The target is the bacterial Holliday junction DNA helicase RuvB, possibly just one domain of it.

Target sequence: MDQKILRIIVEIYGGGPVGIEAIAATLSEQKDTLEDVYEPYLIQEGFLLRTPRGRMVTELAYKHLGIPVNTKNKNGKCGDLF

Starting antibody Fv, with VH and VL each numbered sequentially: VH: DVQLQESGPSLVKPSQTLSLTCSVTGDDDDFGRWSWIRKFPGNRLEYMGYVNYLGVTKYNPSLKSRISITRDTSKNQYYLDLNSVTTEDTATYYCANNGFEYWGQGTLVTVSA VL: DIVLTQSPATLSVTPGNSVSLSCRASQSVIPAVHWYQQKSHESPRLLIKAVSLLASGIPSRFSGSGSGTDFTLSINSVETEDFGMYFCQQLSPGSNTFGGGTKLEIK

Every structure and binding effect here is a computed prediction, and none has been measured.

Trial 1 is VL P93D, which on its own is predicted to be roughly binding-neutral, so the template (the best design so far) stays as it is. The proline in CDR-L3 rests against target I12, whereas aspartate gives up that nonpolar contact and puts a negative charge near target E11. The antibody also repositions, bringing VH R33 against target Y13 and letting VH Y53 touch and hydrogen-bond to target G15. Those gains may offset an unfavorable local change.

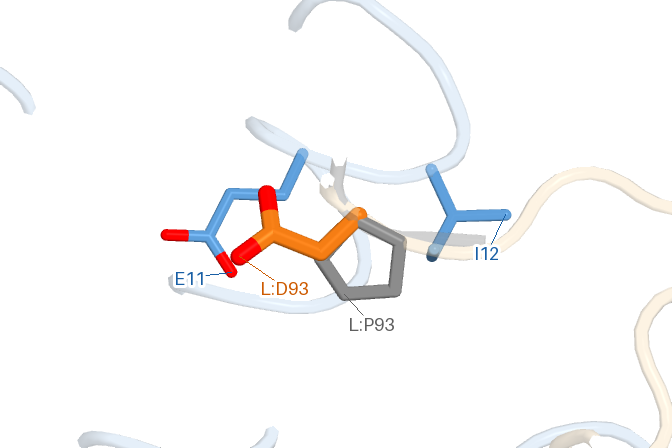
VL P93D beside target E11 and I12, with the old side chain in gray, the new one in orange and target residues in blue. Here and below, any dashes link polar atoms that lie close in one sampled model; a bond that most other predictions lack is treated as absent in the text.

Trial 2 is VL S92N, and per the model, binding stays about level with the template. Serine only grazes target I12, and asparagine does the same, although the binding geometry shifts. One small polar residue probably serves as well as another at this edge.

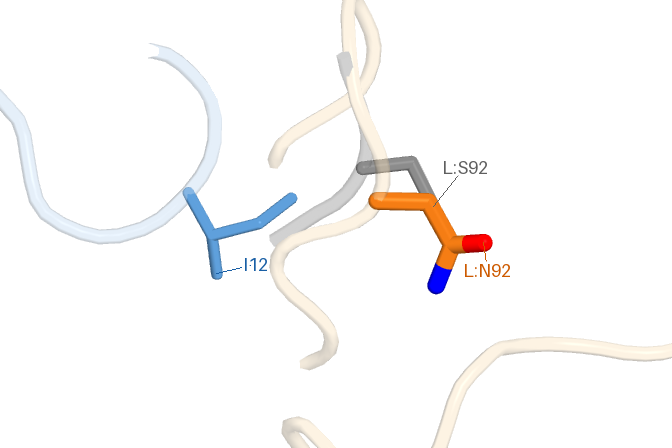
VL S92N near target I12.

In trial 3, following VL H34L, the complex is predicted to be about equally stable. The CDR-L1 histidine has only a glancing contact with target Y13, and leucine makes no consistent contact with the target. There was apparently little to lose.

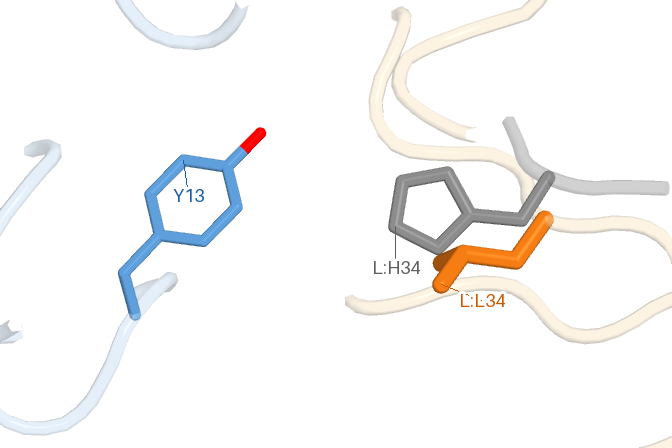
VL H34L near target Y13.

Trial 4, VL A32V, appears neutral for predicted binding. This CDR-L1 alanine brushes target I12, Y13 and T26, and the larger valine fits more closely against I12 and T26. VH R33 also reaches target Y13 and VH Y53 engages target G15, but VH N98 loses its hydrogen bond to the target G16 backbone. The site has room for valine, though the extra contact brings no net benefit.

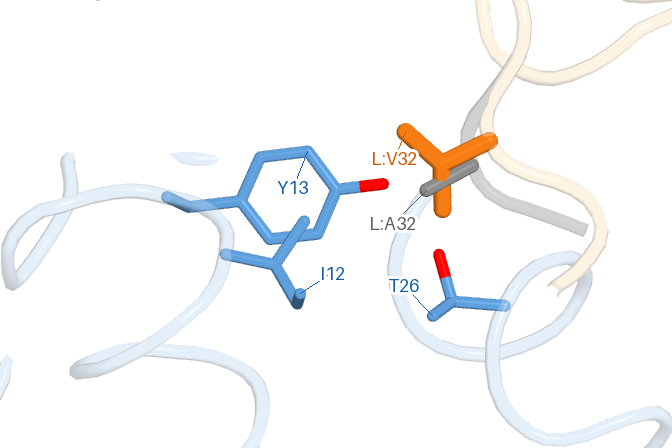
VL A32V with target I12, Y13 and T26.

Trial 5 is VL L53I, after which modelled binding moves neither up nor down to any real extent. The CDR-L2 leucine lies along a target helix at E21, A22 and A25. Isoleucine keeps E21 and A22 but lets go of A25, which suggests that this contact is dispensable.

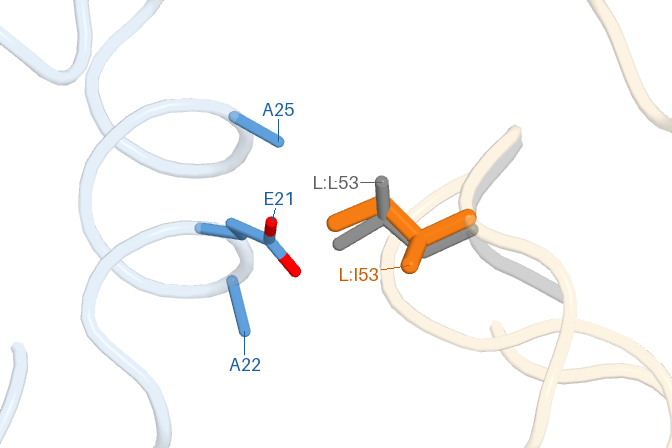
VL L53I with target E21, A22 and A25.

In trial 6, following VH L54Y, the computed stability of the complex is much the same. Leucine in CDR-H2 sits against target E59 and Y62. Tyrosine extends that coverage to target M56, T58 and V69, its backbone hydrogen-bonds to that of target N70, and VH R33 meets target Y13. However, neighboring VH Y53 loses both its contact with target M56 and its bond to the V57 backbone, and VH N98 loses its bond to target G16. The larger ring seems to gain ground at its neighbor's expense.

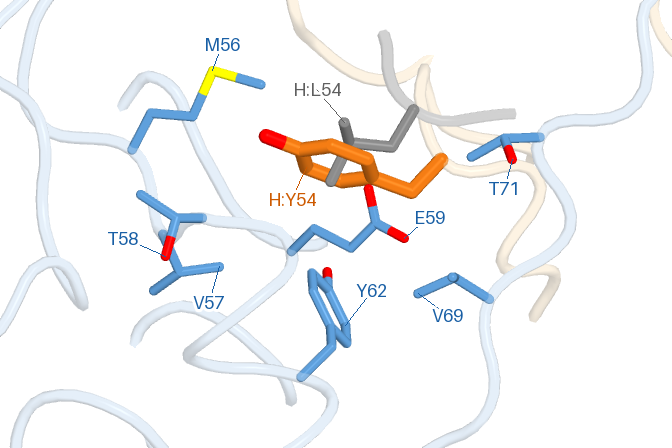
VH L54Y with target M56, T58, E59, Y62 and V69.

Trial 7, VH G32Q, is expected to make little difference to binding. The CDR-H1 glycine skims target G16 and P17, while glutamine reaches over to target R53. VH K58 and VH Y59 also form hydrogen bonds to the backbone of the target's tail, at L81 and D80 respectively. Chain ends are often mobile, which may be why those bonds add little.

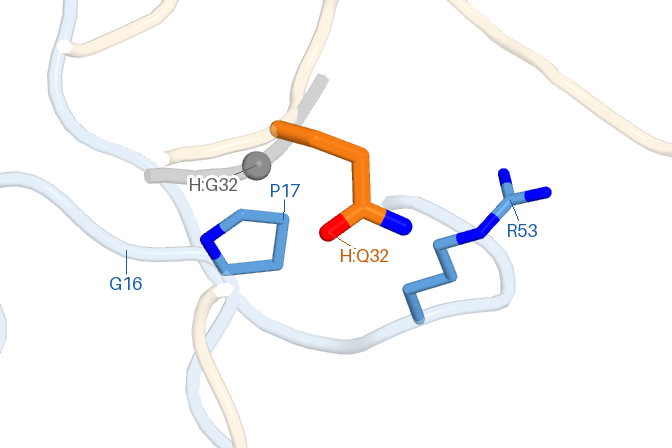
VH G32Q with target G16, P17 and R53.

Trial 8 is VH N52R, and per the model, binding falls far below the template's. The CDR-H2 asparagine hydrogen-bonds to both the backbone of target G14 and target Y62, linking a glycine-rich loop with a helix. With arginine, the antibody cannot be placed reliably, so there are no new contacts to interpret. A long, charged side chain probably cannot reproduce that short polar bridge.

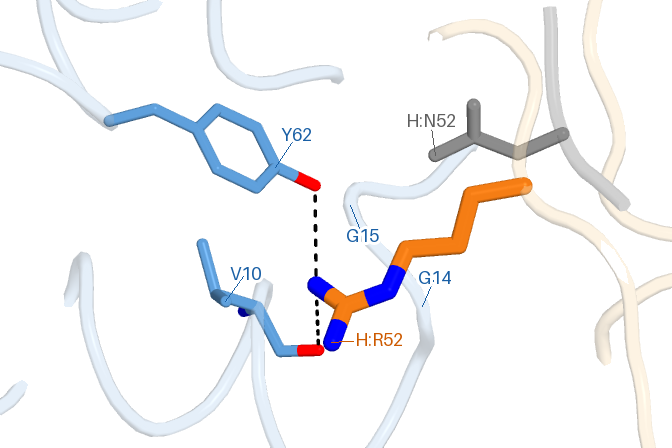
VH N52R with target V10, G14, G15 and Y62.

In trial 9, following VH K58D, the complex is predicted to be more stable, and this design becomes the template. Lysine lies against F82 at the target's C-terminus, whereas aspartate has no lasting target contact. Elsewhere, VH R33 gains target Y13 and VH L54 gains target V69, while VH N98 loses its hydrogen bonds to the target G16 and P17 backbone. The contacts do not clearly explain the gain, and no new salt bridge accounts for it.

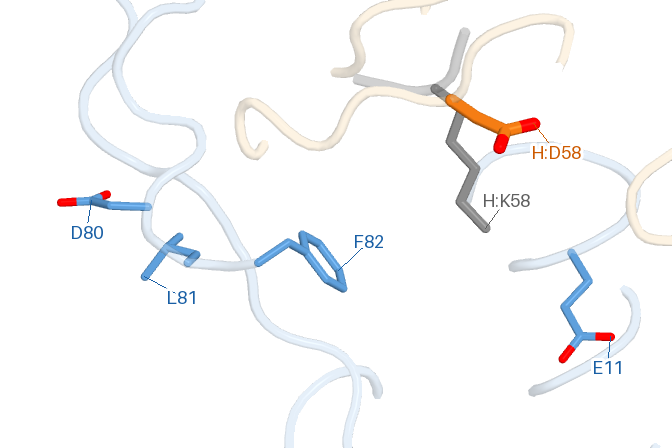
VH K58D with target E11, D80, L81 and F82.

Trial 10, VH N52F, appears to disfavor binding in the model and is dropped. Phenylalanine finds plenty to touch in target G15, M56, V57 and Y62, but it cannot make asparagine's hydrogen bonds to G14 and Y62. Together with the arginine result, this suggests that the position needs a compact polar group, and that extra contact area does not compensate.

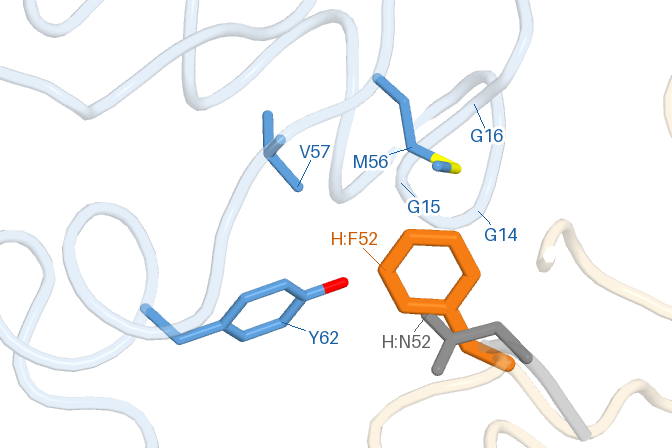
VH N52F with target G14, G15, M56, V57 and Y62.

Trial 11 is VL A32P, which moves predicted binding downward, so the template keeps alanine. Proline turns light contacts with target I12 and Y13 into firmer ones. VH R33 switches its backbone hydrogen bond from target Y13 to I12, VH N98 regains target P17, and VL P93 reaches target E11. But within CDR-L1, VL I30 comes off target I12 and VL P31 comes off target T26. Since valine was tolerated on the earlier template, the likely problem is backbone restraint from a second consecutive proline.

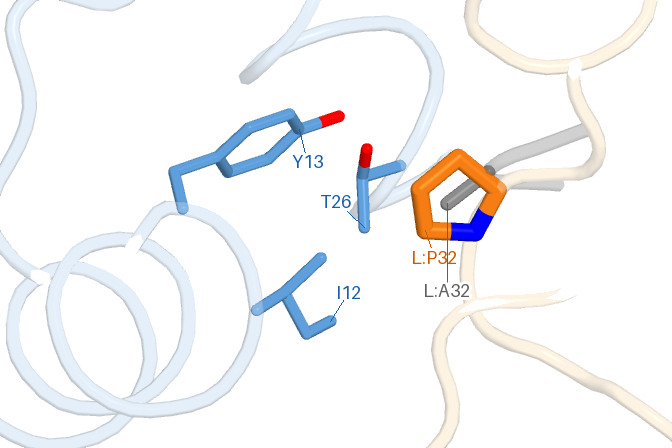
VL A32P with target I12, Y13 and T26.

In trial 12, following VH G32P, the modelled complex is much less stable, and the substitution is discarded. Glycine sits lightly against target G16, P17 and M56, while proline presses on P17 alone. VH N98 recovers its bond to the P17 backbone, but VH D28 loses a salt bridge with target R53 and VH R33 leaves target Y13. Glutamine was tolerated earlier, so simply having a side chain is unlikely to be the trouble. Proline's rigid ring and missing backbone NH more plausibly distort CDR-H1.

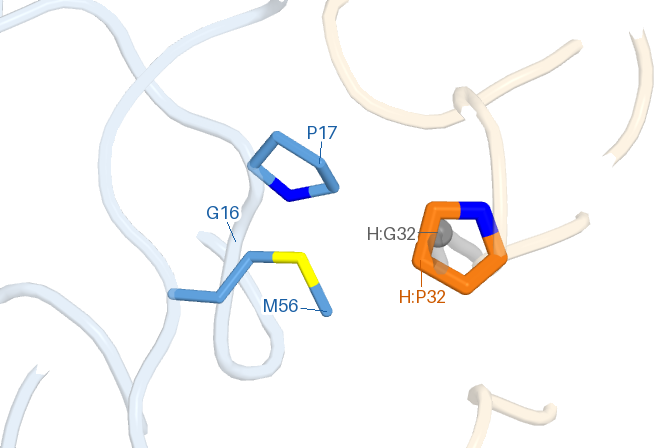
VH G32P with target G16, P17 and M56.

Trial 13, VH G99Q, is predicted to favor binding and joins VH K58D in the template. The CDR-H3 glycine has no persistent contact with the target. Glutamine lies against target Y13 and hydrogen-bonds to the backbone of Y13 and P17, on either side of the glycine-rich stretch. VH D29 also gains a salt bridge with target R53, while VH R33 loses its bond to the Y13 backbone and VH L54 loses target V69. A neutral amide can both donate and accept hydrogen bonds, which probably makes it a good match for a loop with so much exposed backbone.

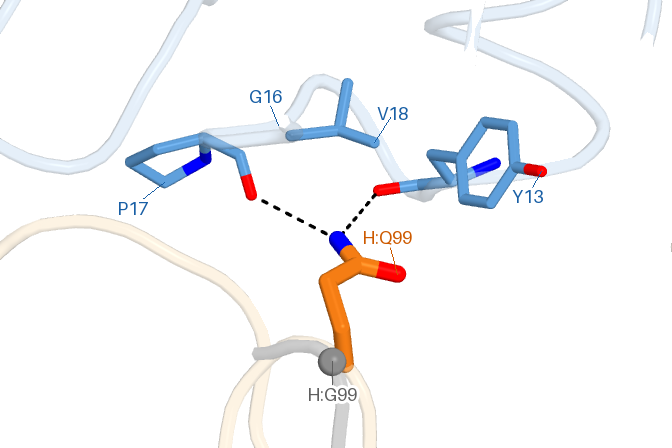
VH G99Q with target Y13, G16, P17 and V18.

Trial 14 is VH Y53F, and per the model, binding stays close to the template's. The CDR-H2 tyrosine rests against target G15 and M56 and hydrogen-bonds to the G15 and V57 backbone. Phenylalanine keeps the ring contacts and loses the bonds. The ring seems to matter more than the hydroxyl, perhaps because those bonds only repay the cost of stripping water from it.

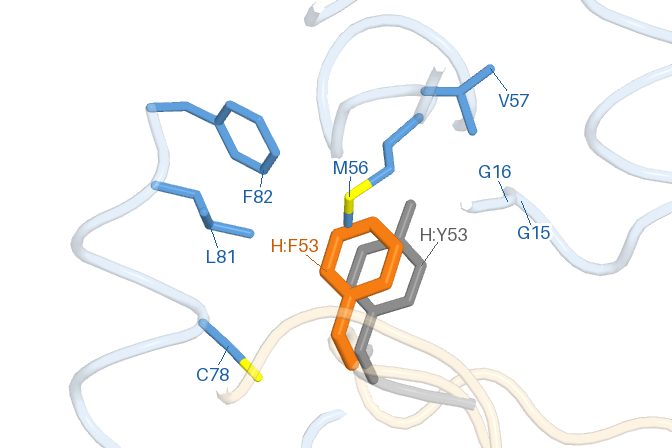
VH Y53F with target G15, M56 and V57.

In trial 15, following VL I30L, the predicted stability of the complex hardly changes. Isoleucine in CDR-L1 contacts target I12, and leucine keeps that contact while adding target T26. VH F31 also picks up target F82. Either aliphatic shape appears adequate for covering I12.

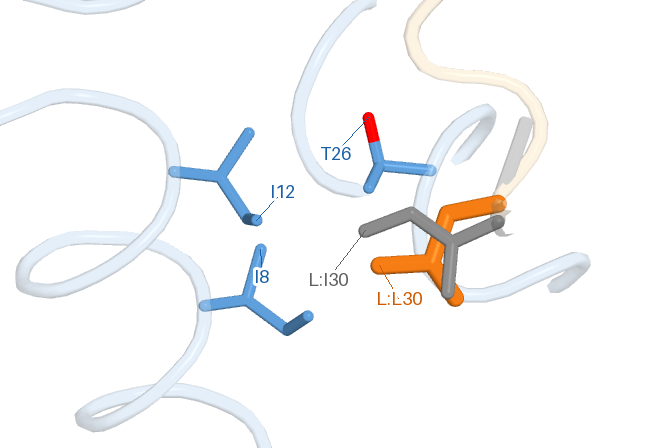
VL I30L with target I8, I12 and T26.

Trial 16, VH R33I, appears to favor binding in the model and is carried into the template. The CDR-H1 arginine hydrogen-bonds to the backbone of target I12 and lies across Y13 and G14, while isoleucine retains only the G14 contact. The contacts alone therefore do not explain the gain. One possibility is that burying arginine's charge without an acidic partner on the target costs more than it returns, whereas a shorter nonpolar group covers the glycine cheaply.

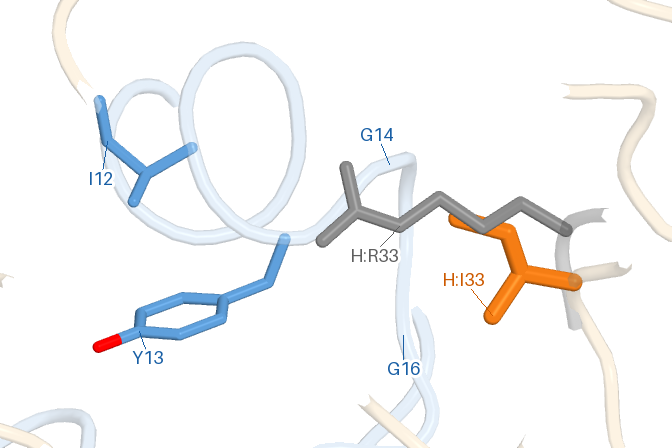
VH R33I with target I12, Y13, G14 and G16.

Trial 17 repeats VH Y53F on the updated template, and computed binding again stays about level. As before, phenylalanine holds on to target G15 and M56 and gives up the hydrogen bonds to the G15 and V57 backbone. This time VH F31 also gains target T51. The hydroxyl looks optional in both backgrounds, though the template retains tyrosine.

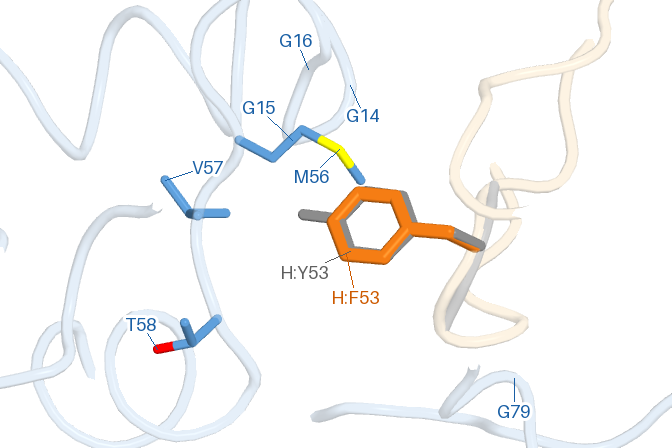
VH Y53F with target G15, G16, M56 and V57.

In trial 18, following VH F31V, the complex is expected to be about as stable as before, and the template is unchanged. The CDR-H1 phenylalanine leans on target R53, while the smaller valine contacts target M56 instead. Swapping both size and partner at so little cost suggests a permissive position.

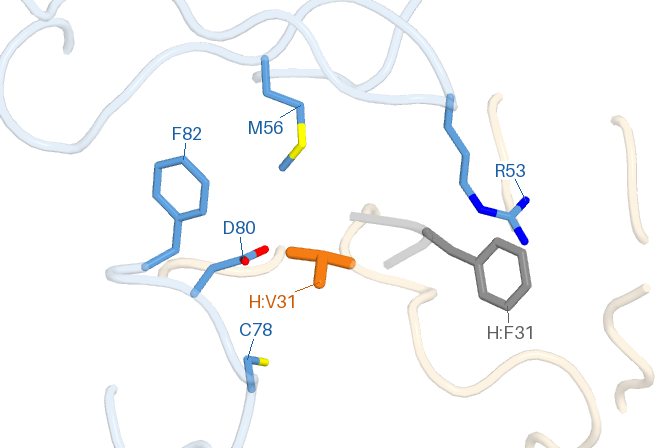
VH F31V with target R53 and M56.

The best design overall is the one from trial 16, VH R33I/K58D/G99Q with VL unchanged. It is predicted to bind far better than the starting Fv, and its interface is modelled with confidence.

Final sequence: VH: DVQLQESGPSLVKPSQTLSLTCSVTGDDDDFGIWSWIRKFPGNRLEYMGYVNYLGVTDYNPSLKSRISITRDTSKNQYYLDLNSVTTEDTATYYCANNQFEYWGQGTLVTVSA VL: DIVLTQSPATLSVTPGNSVSLSCRASQSVIPAVHWYQQKSHESPRLLIKAVSLLASGIPSRFSGSGSGTDFTLSINSVETEDFGMYFCQQLSPGSNTFGGGTKLEIK

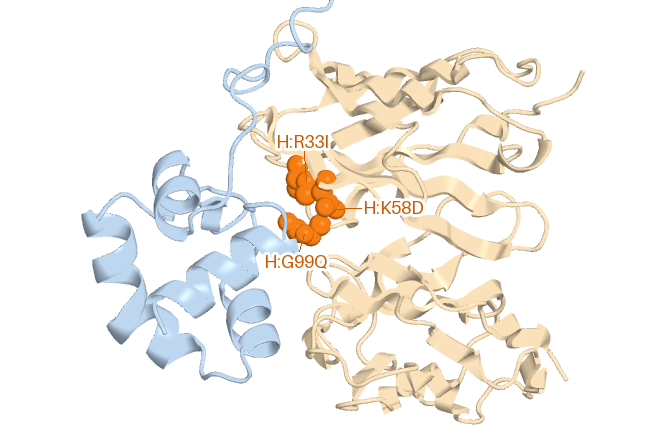
The whole final complex, with the target in pale blue, the antibody in pale orange and the side chains that differ from the start as orange spheres.

For this target, the predictions favor a binder that surrounds the stretch from Y13 to V18, using neutral polar groups for its backbone and nonpolar groups to cover its glycines. VH 52 does best as asparagine, bridging target G14 and Y62. Glutamine at VH 99 bonds to the target Y13 and P17 backbone and lies against Y13 and V18. Isoleucine at VH 33 joins VH Y50 over target G14, and either tyrosine or phenylalanine at VH 53 covers target G15 and M56.

Around that center, the modelled interface is mostly nonpolar. VL I30, L91 and P93 gather around target I12, VL P31 meets T26, and VL L53 meets E21 and A22. VH L54 and V56 cover target Y62 and its neighbors, while acidic VH D28 pairs with target R53. Aspartate is favored over lysine at VH 58, for reasons that remain unclear.

The predictions argue against bulky replacements at VH 52, proline at VH 32 or VL 32, and keeping arginine at VH 33. They also give little reason to chase additional contacts at the rim or on the target's tail, where extra contact repeatedly leaves computed binding about the same.